Mutations in a minibinder against a bacterial GIY-YIG domain-containing protein

The target was a bacterial GIY-YIG domain-containing protein, or possibly one domain of it.

Target sequence: MIACYILRCADLSYYVGSTRNLEHRLEQHASGMGSAYTAKRLPVELMWFAEFDRIDDAYLLEKRIQGWSRAKREALIAGRFNDLPALSRKKFPRAAG

Starting binder sequence: DELEEEYEDIAEFFMSVLENAGLTEKERRQLQGHFLIFLAGYMESLEHGDELREEEFRKAAKKFKKYLKKMRKEAKKRKKKKNQ

Predicted structure:
Amino acid sequence: MIACYILRCADLSYYVGSTRNLEHRLEQHASGMGSAYTAKRLPVELMWFAEFDRIDDAYLLEKRIQGWSRAKREALIAGRFNDLPALSRKKFPRAAG
Amino acid sequence: DELEEEYEDIAEFFMSVLENAGLTEKERRQLQGHFLIFLAGYMESLEHGDELREEEFRKAAKKFKKYLKKMRKEAKKRKKKKNQ
């Protein structure tokens, strides 16, 4: 399955990735062959994924989520999609002075 | 304001298709994934608020609306075949 996914590592940090084969990629991570980041933080747990028919879309979402705060990632994992716009709104009086 | 209205209209259309179109479980997962790409684009426009981000949001909205129509159309075809 082509997917974007989030792992929770042993230190409770999150790893975001995309792959053409989620099952195989999870096996790589679990064996310490997935990435240097996750290999140092085993065991890992799959917390969330989204399936796509094209890897380009999975990769786009990966890059978006990599820029997100922990609060945004936790809202996503919990399925609280309605919280995400509120977590993204700027609190400045105006953006351009 | 106009971006928020456009987001909300599209989110309502998404929920209608997700709940009412008779999608398979795989189609639901894929639709939710594409909604998140669209939502991420909206989040960028809220956070940065420039003309480039607004243009990118409008392109993503057009792409996602096409995807919603496609998913609904394909589910409708299956429903028609099942009733035959």
């Amino acid at each position: 399955m082509i997917a974007c996914y989030i792992l929770r590592c042993a230190d409770l940090s999150y790893y975001v990735g995309s792959t053409r084969n989620l099952e195989h990629r999870l096996e790589q991570h679990a064996s310490g062959m997935g990435s240097a980041y996750t290999a140092k933080r085993l065991p890992v747990e799959l917390m969330w994924f989204a399936e796509f028919d094209r890897i380009d879309d999975a990769y786009l979402l990966e890059k978006r989520i990599q820029g997100w705060s922990r609060a945004k990632r936790e809202a996503l994992i919990a399925g609280r999609f309605n919280d995400l716009p509120a977590l993204s709104r700027k609190k400045f009086p105006r953006a351009a002075g | 304001d106009e971006l928020e209205e456009e987001y909300e209209d599209i989110a309502e259309f998404f929920m209608s298709v997700l709940e009412n179109a008779g999608l398979t479980e795989k189609e639901r997962r894929q639709l939710q994934g594409h909604f998140l790409i669209f939502l991420a684009g909206y989040m960028e426009s809220l956070e940065h608020g420039d003309e480039l981000r607004e243009e990118e949001f409008r392109k993503a909205a057009k792409k996602f609306k096409k995807y919603l129509k496609k998913m609904r159309k394909e589910a409708k075809k299956r429903k028609k075949k099942k009733n035959q």

All structures and binding outcomes described here came from computation, and none was measured.

The first trial, I37L, was level with the starting design by the score. On the binder's second helix, isoleucine and leucine both rested against the target's F52, D57, L60 and L61, suggesting that this patch accepted either shape of an equally large hydrophobic side chain. I37 was retained.

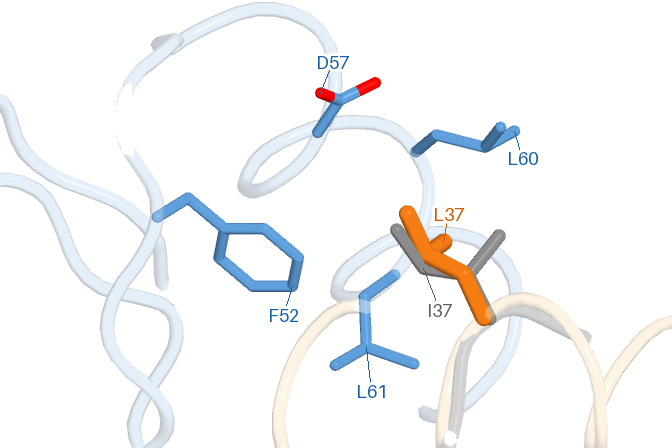
Binder mutation I37L beside target F52, D57, L60 and L61, with the old side chain gray, the new one orange and target residues blue. Throughout, dashed lines are the polar contacts of just the one model drawn; the description keeps to bonds found in a majority of the models.

Trial 2 introduced Q30L, which was superior by the score. Glutamine at this second-helix position had met only the target's E51, whereas leucine also reached F52 and D53, while the binder's H34 eased away from F52. A nonpolar side chain probably suited the aromatic residue and the carbon portions of its acidic neighbors. Q30L was carried forward.

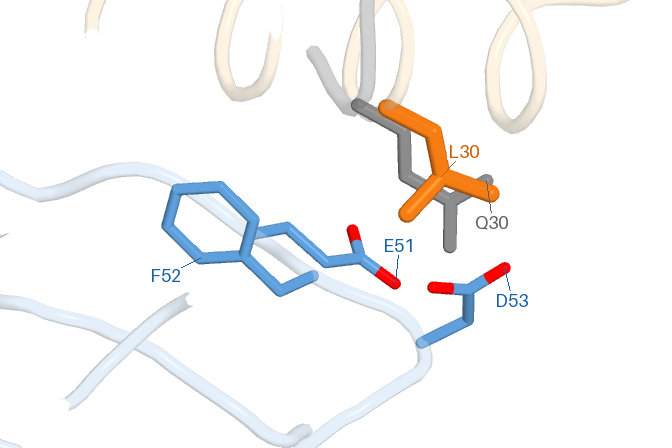
Q30L with the target's E51, F52 and D53.

L36F and G41A came together in trial 3, and the score rated the pair superior to the best design so far. Both lay on the second helix. Phenylalanine kept leucine's contacts with the target's W48, L61, L76 and F81 and added A50, while position 41 had no lasting contact before or after. The ring may have filled the hydrophobic pocket more fully, and alanine may have steadied the helix, but neither effect was isolated. Both mutations were kept.

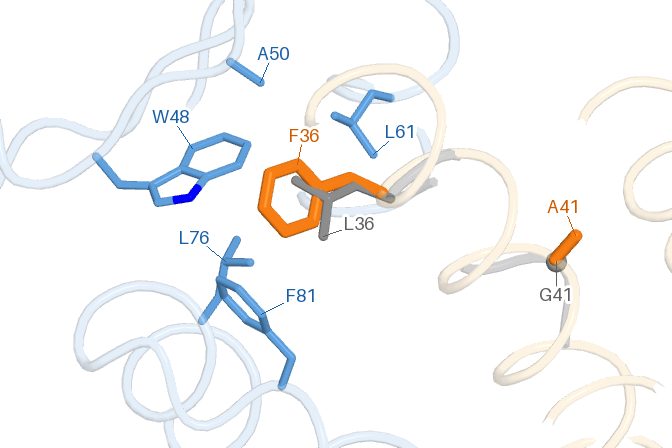
L36F and G41A, shown with target W48, A50, L61, L76 and F81.

In trial 4, L46M proved far inferior by the score and was dropped. Leucine, late in the second helix, had lain against the target's P85, S88 and R89, and methionine lost S88. The first helix also changed its contacts: binder E4 lost its salt bridge to R89, binder Y7 left P85, and binder residues 9 to 11 gained hydrogen bonds to target N82. The branched leucine may have seated this end better than a flexible methionine could.

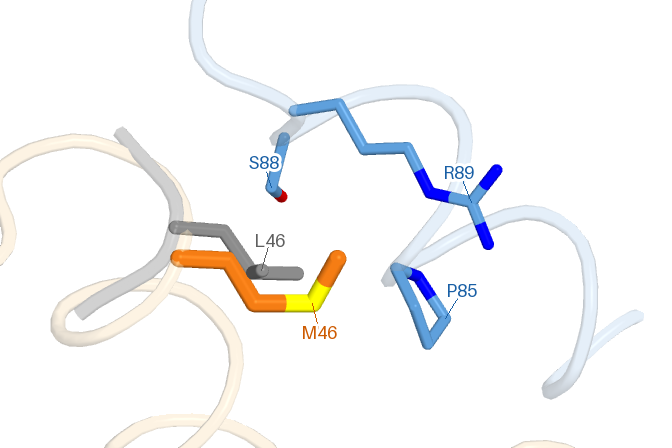
L46M next to the target's P85, S88 and R89.

Trial 5 paired I37L with K80A and left the score about where it was. In the best design so far, I37 now met target F52, D57 and L60, and leucine restored the contact with L61. Binder H48 also gained a backbone hydrogen bond to target K90, while position 80, on the third helix, stayed out of the interface. The added contacts brought no evident benefit, and neither mutation was adopted.

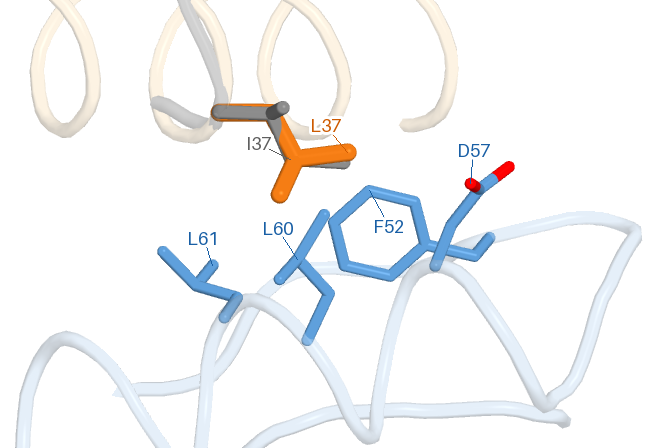
I37L among target residues F52, D57, L60 and L61.

E44S, in trial 6, was inferior by the score. The second-helix glutamate had leaned on the target's R64, which serine did not reach, so length and perhaps opposite charge seemed useful here. The binder's E4 and Y7 also lost their contacts, as its D9 and I10 found new ones around target F81 and N82. E44 stayed.

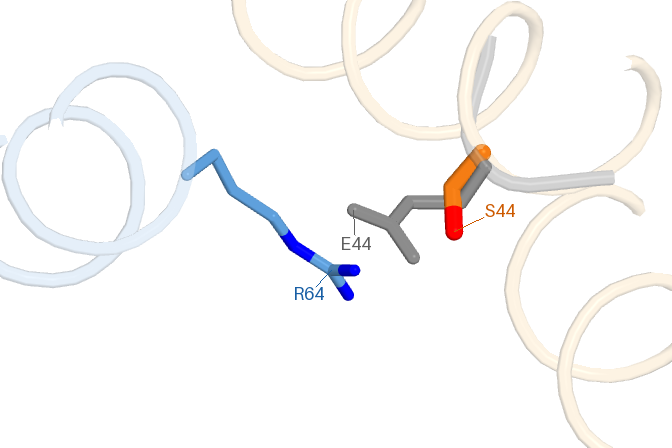
E44S and the target's R64.

Trial 7 combined H34K with K63N, with no appreciable change in score. On the second helix, H34 had only grazed target F52, D53 and D57, and lysine formed a salt bridge with D57. On the third, N63 gave up the faint contact that K63 had with the same aspartate. The effects may have canceled, or the new bridge may have been worth little in water. Neither mutation was kept.

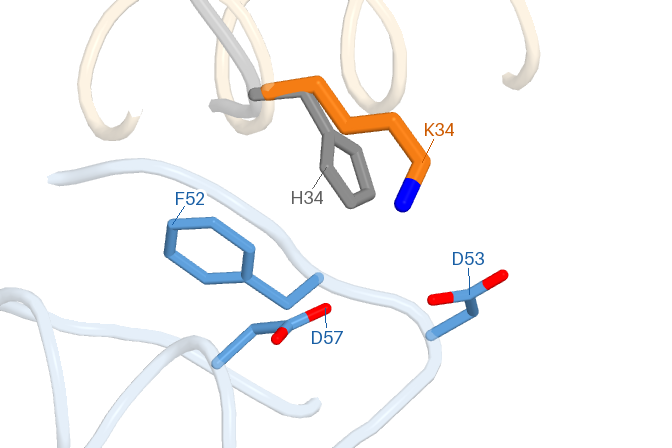
H34K near target F52, D53 and D57.

The score placed M43T, the mutation in trial 8, as inferior to the best design so far. Methionine had extended from the second helix to the target's W68, K72, L84 and S88. Threonine held only L84, and binder Y7 came off target P85. A short, polar side chain probably left this site underfilled, and M43 remained.

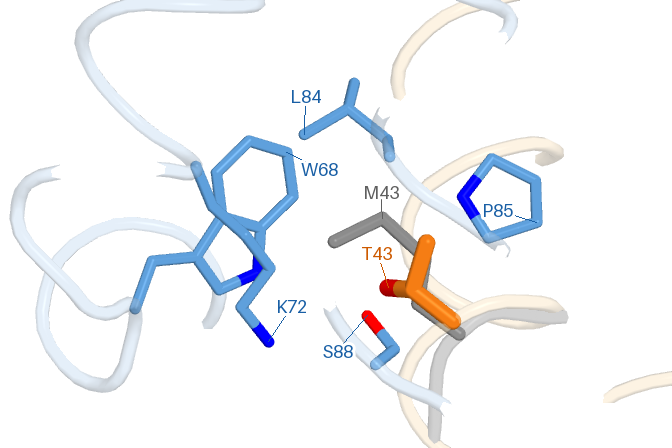
M43T with target W68, K72, L84, P85 and S88.

Trial 9, E56G with K79A, ended in a near tie by the score. Both positions were on the third helix. Glycine removed a marginal contact with target R64, position 79 had no stable contact either way, and binder I37 regained target L61. These charged side chains appeared to matter little to the interface, and the best design so far stood.

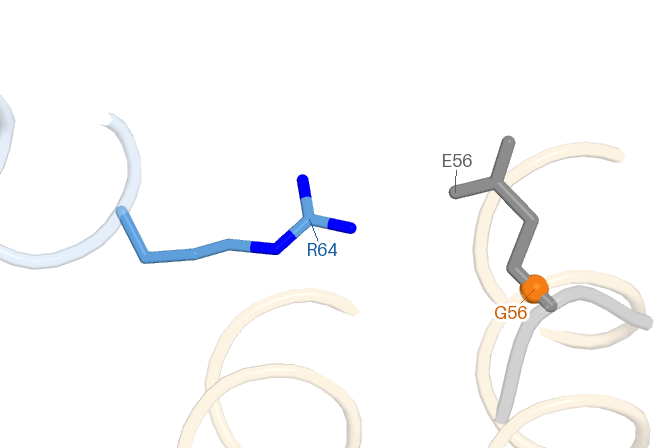
E56G shown with target R64.

A40K followed in trial 10 and was inferior by a wide margin in score. Alanine, in the middle of the binding helix, had sat against the target's R64. With lysine the binder could not be placed reliably, so there were no new contacts to interpret. Crowding and repulsion from the arginine were both plausible causes. Alanine was retained.

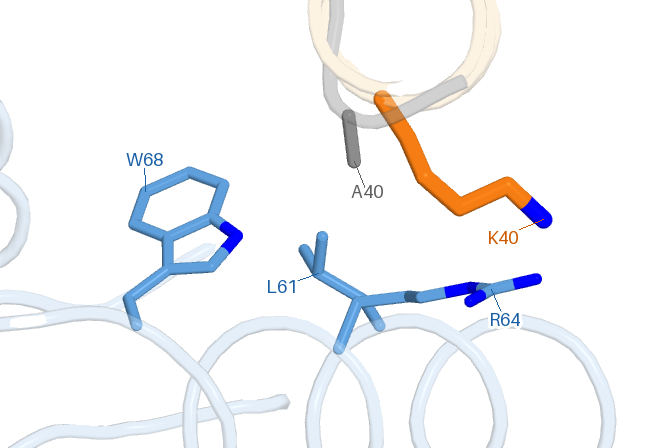
A40K in the vicinity of target L61, R64 and W68.

In trial 11, G33I gave a design far inferior by the score, and it was set aside. The second-helix glycine had just brushed target A50, E51 and F52. Isoleucine pressed against them, and binder E47 gained a contact with target S88, but binder L30 lost its hold on E51, F52 and D53. The added bulk probably propped the helix away from a surface that glycine had let it approach.

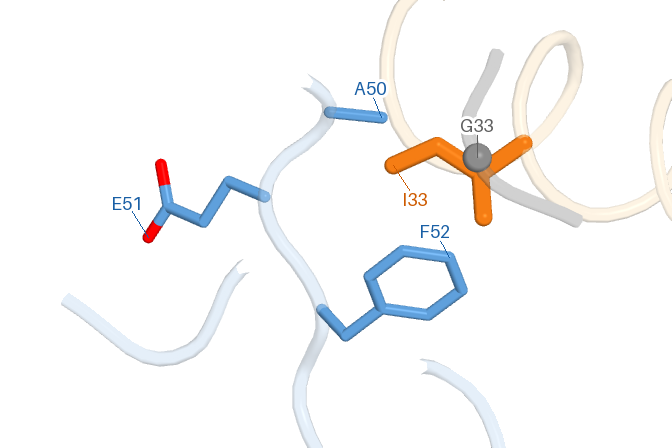
G33I facing the target's A50, E51 and F52.

Trial 12 made I37V and E44W together and was also far inferior by the score. Valine kept target F52 but lost D57 and L60, while tryptophan lay against R64 as glutamate had. The binder's E4 lost target R89, its Y7 and L39 lost P85, and its first helix gained hydrogen bonds to target N82. Shorter reach at 37, or extra bulk and lost charge at 44, could have been responsible. Both mutations were discarded.

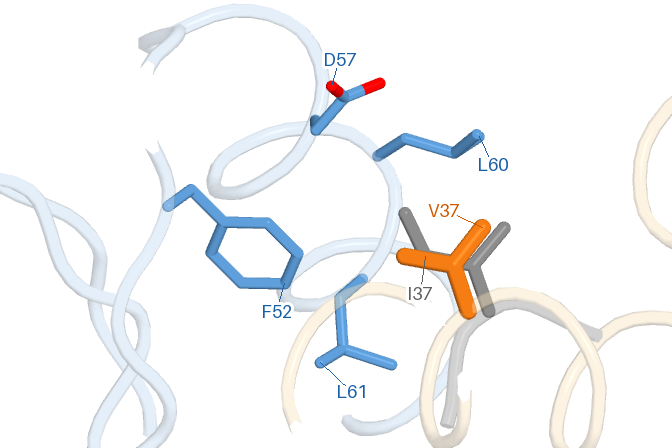
I37V alongside target F52, D57, L60 and L61.

With L39F in trial 13, the design became greatly inferior by the score. Either side chain touched target L84 and P85 from the second helix, but with phenylalanine, binder F36 lost target A50 and binder E4 lost its bridge to R89. The ring found no new partner and may have disturbed the surrounding fit, so L39 looked the better size and stayed.

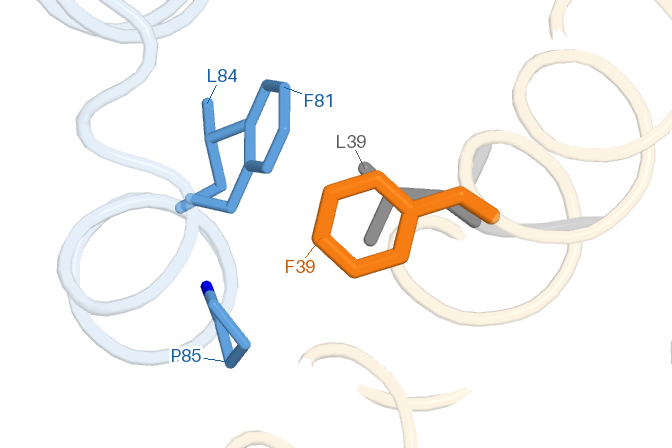
L39F with the target's F81, L84 and P85.

Trial 14 tested R29W, which came out inferior by the score. Early in the second helix, arginine had formed a salt bridge with target E51, and tryptophan instead lay against F49 and E51. Binder A11 and F14 picked up target N82 and F81, respectively, while binder Y7 lost P85. The new contacts apparently did not make up for the charge pair and the lost packing, and R29 was kept.

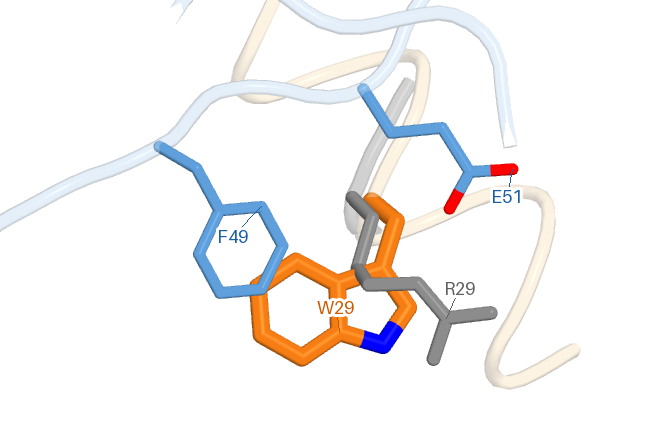
R29W beside target F49 and E51.

By the score, L46A in trial 15 was inferior and did not go forward. Alanine only skimmed target S88, R89 and K90, where leucine had been seated on P85, S88 and R89. Lost hydrophobic contact was the likely cost. Since methionine had fared worse still, this position seemed to depend on shape as well as size.

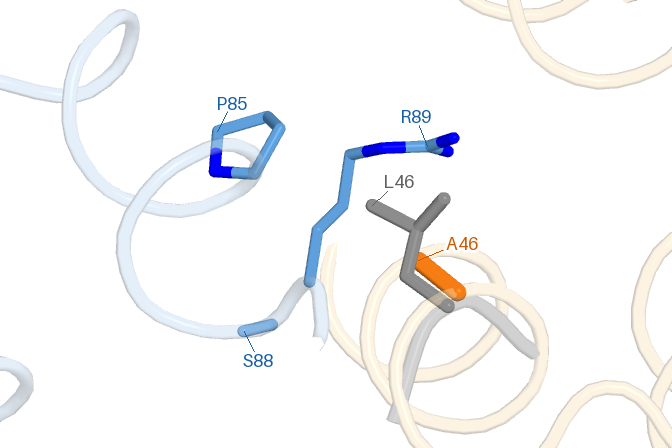
L46A near the target's S88, R89 and K90.

F35Y, in trial 16, scored about the same as the best design so far. Tyrosine turned a glancing contact between this second-helix position and target F81 into a firmer one, while binder Y7 lost target P85. The hydroxyl seemed tolerated without a net gain, and F35 remained.

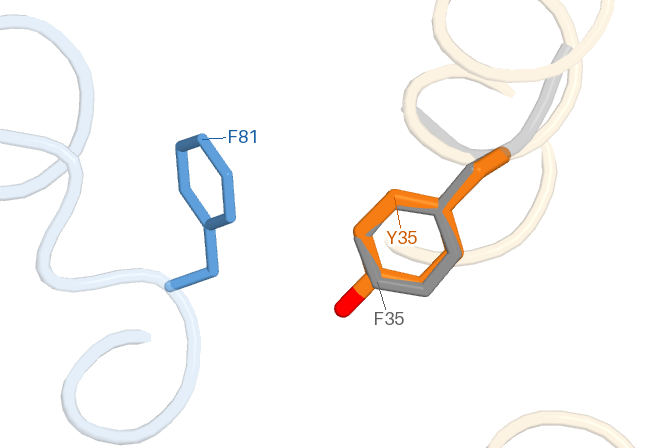
F35Y and target F81.

Trial 17 brought I10L and R72E, and the score hardly moved. Neither position 10, on the first helix, nor position 72, on the third, held a persistent target contact before or after, which fitted the neutral result. Neither mutation was taken up.

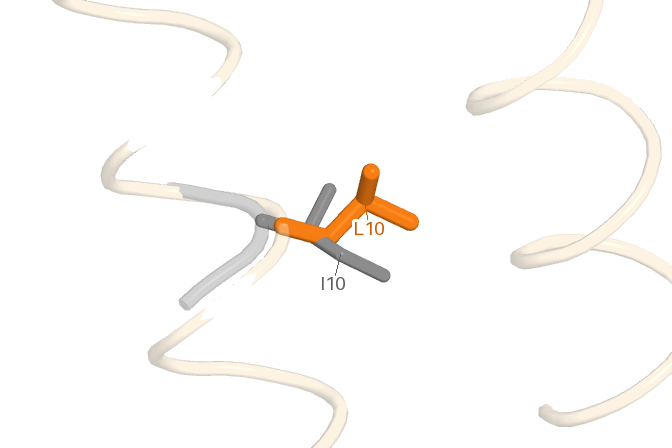
I10L, with no target residue near enough to be drawn.

G33P and I37V, combined in trial 18, were far inferior by the score and were rejected. Proline bore on target E51 and F52, valine again lost D57 and L60, and binder L30 lost target D53. Proline may have distorted the helix or crowded the close approach at 33, but valine was never tried alone, so the loss could not be assigned to either.

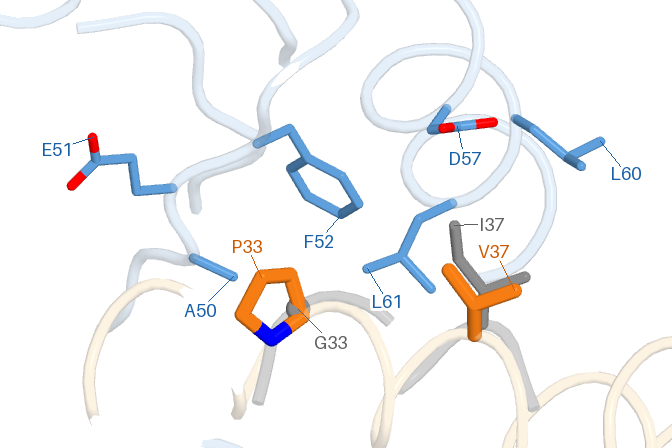
G33P and I37V with target A50, E51, F52, D57, L60 and L61.

In trial 19, M43D was inferior by the score and was not kept. Aspartate made a salt bridge to target K72 and a hydrogen bond to S88, but gave up methionine's contacts with W68 and L84. As with threonine, a short polar residue seemed a poor substitute for a long hydrophobic one, even with polar partners available.

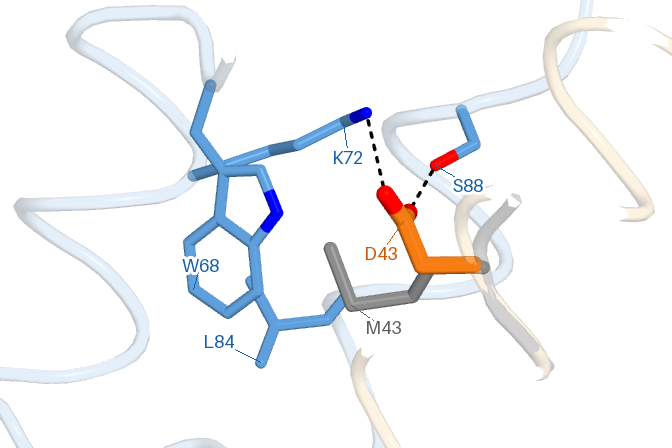
M43D among the target's W68, K72, L84 and S88.

The best design overall was the one from trial 3, carrying Q30L, L36F and G41A. It was far superior to the start by the score, and its interface was predicted with confidence.

Final binder sequence: DELEEEYEDIAEFFMSVLENAGLTEKERRLLQGHFFIFLAAYMESLEHGDELREEEFRKAAKKFKKYLKKMRKEAKKRKKKKNQ

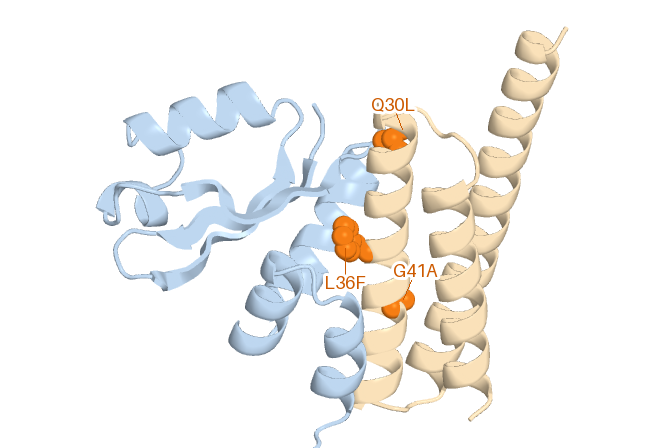
The whole final complex, with the target pale blue, the binder pale orange and the side chains changed by Q30L, L36F and G41A as orange spheres.

The predictions favored an interface carried by hydrophobic side chains along the binder's second helix. These were leucine at 30 against target E51, F52 and D53; phenylalanine at 36, tested only together with alanine at 41, in the target pocket lined by W48, A50, L61, L76 and F81; and isoleucine or leucine at 37 against target F52, D57 and L60. Farther along, they favored leucines at 39 and 46 around target P85, and methionine at 43 reaching target W68 and L84. Among charged residues, binder R29 opposite target E51 and binder E44 beside target R64 were preferred to their replacements. Salt bridges from binder E4, K26 and E47 to target R89, E51 and K72, respectively, were present but never tested directly, as were the contacts of binder Y7 and Y42 with target P85.

The predictions also favored keeping glycine at binder position 33 and alanine at 40. They went against isoleucine at 33, lysine at 40, phenylalanine at 39, short polar residues at 43 or 44, methionine or alanine at 46, and both combinations containing valine at 37. Several of the inferior designs gained contacts in one place while losing them in another, so the pattern to avoid was a new contact made at the expense of the existing fit.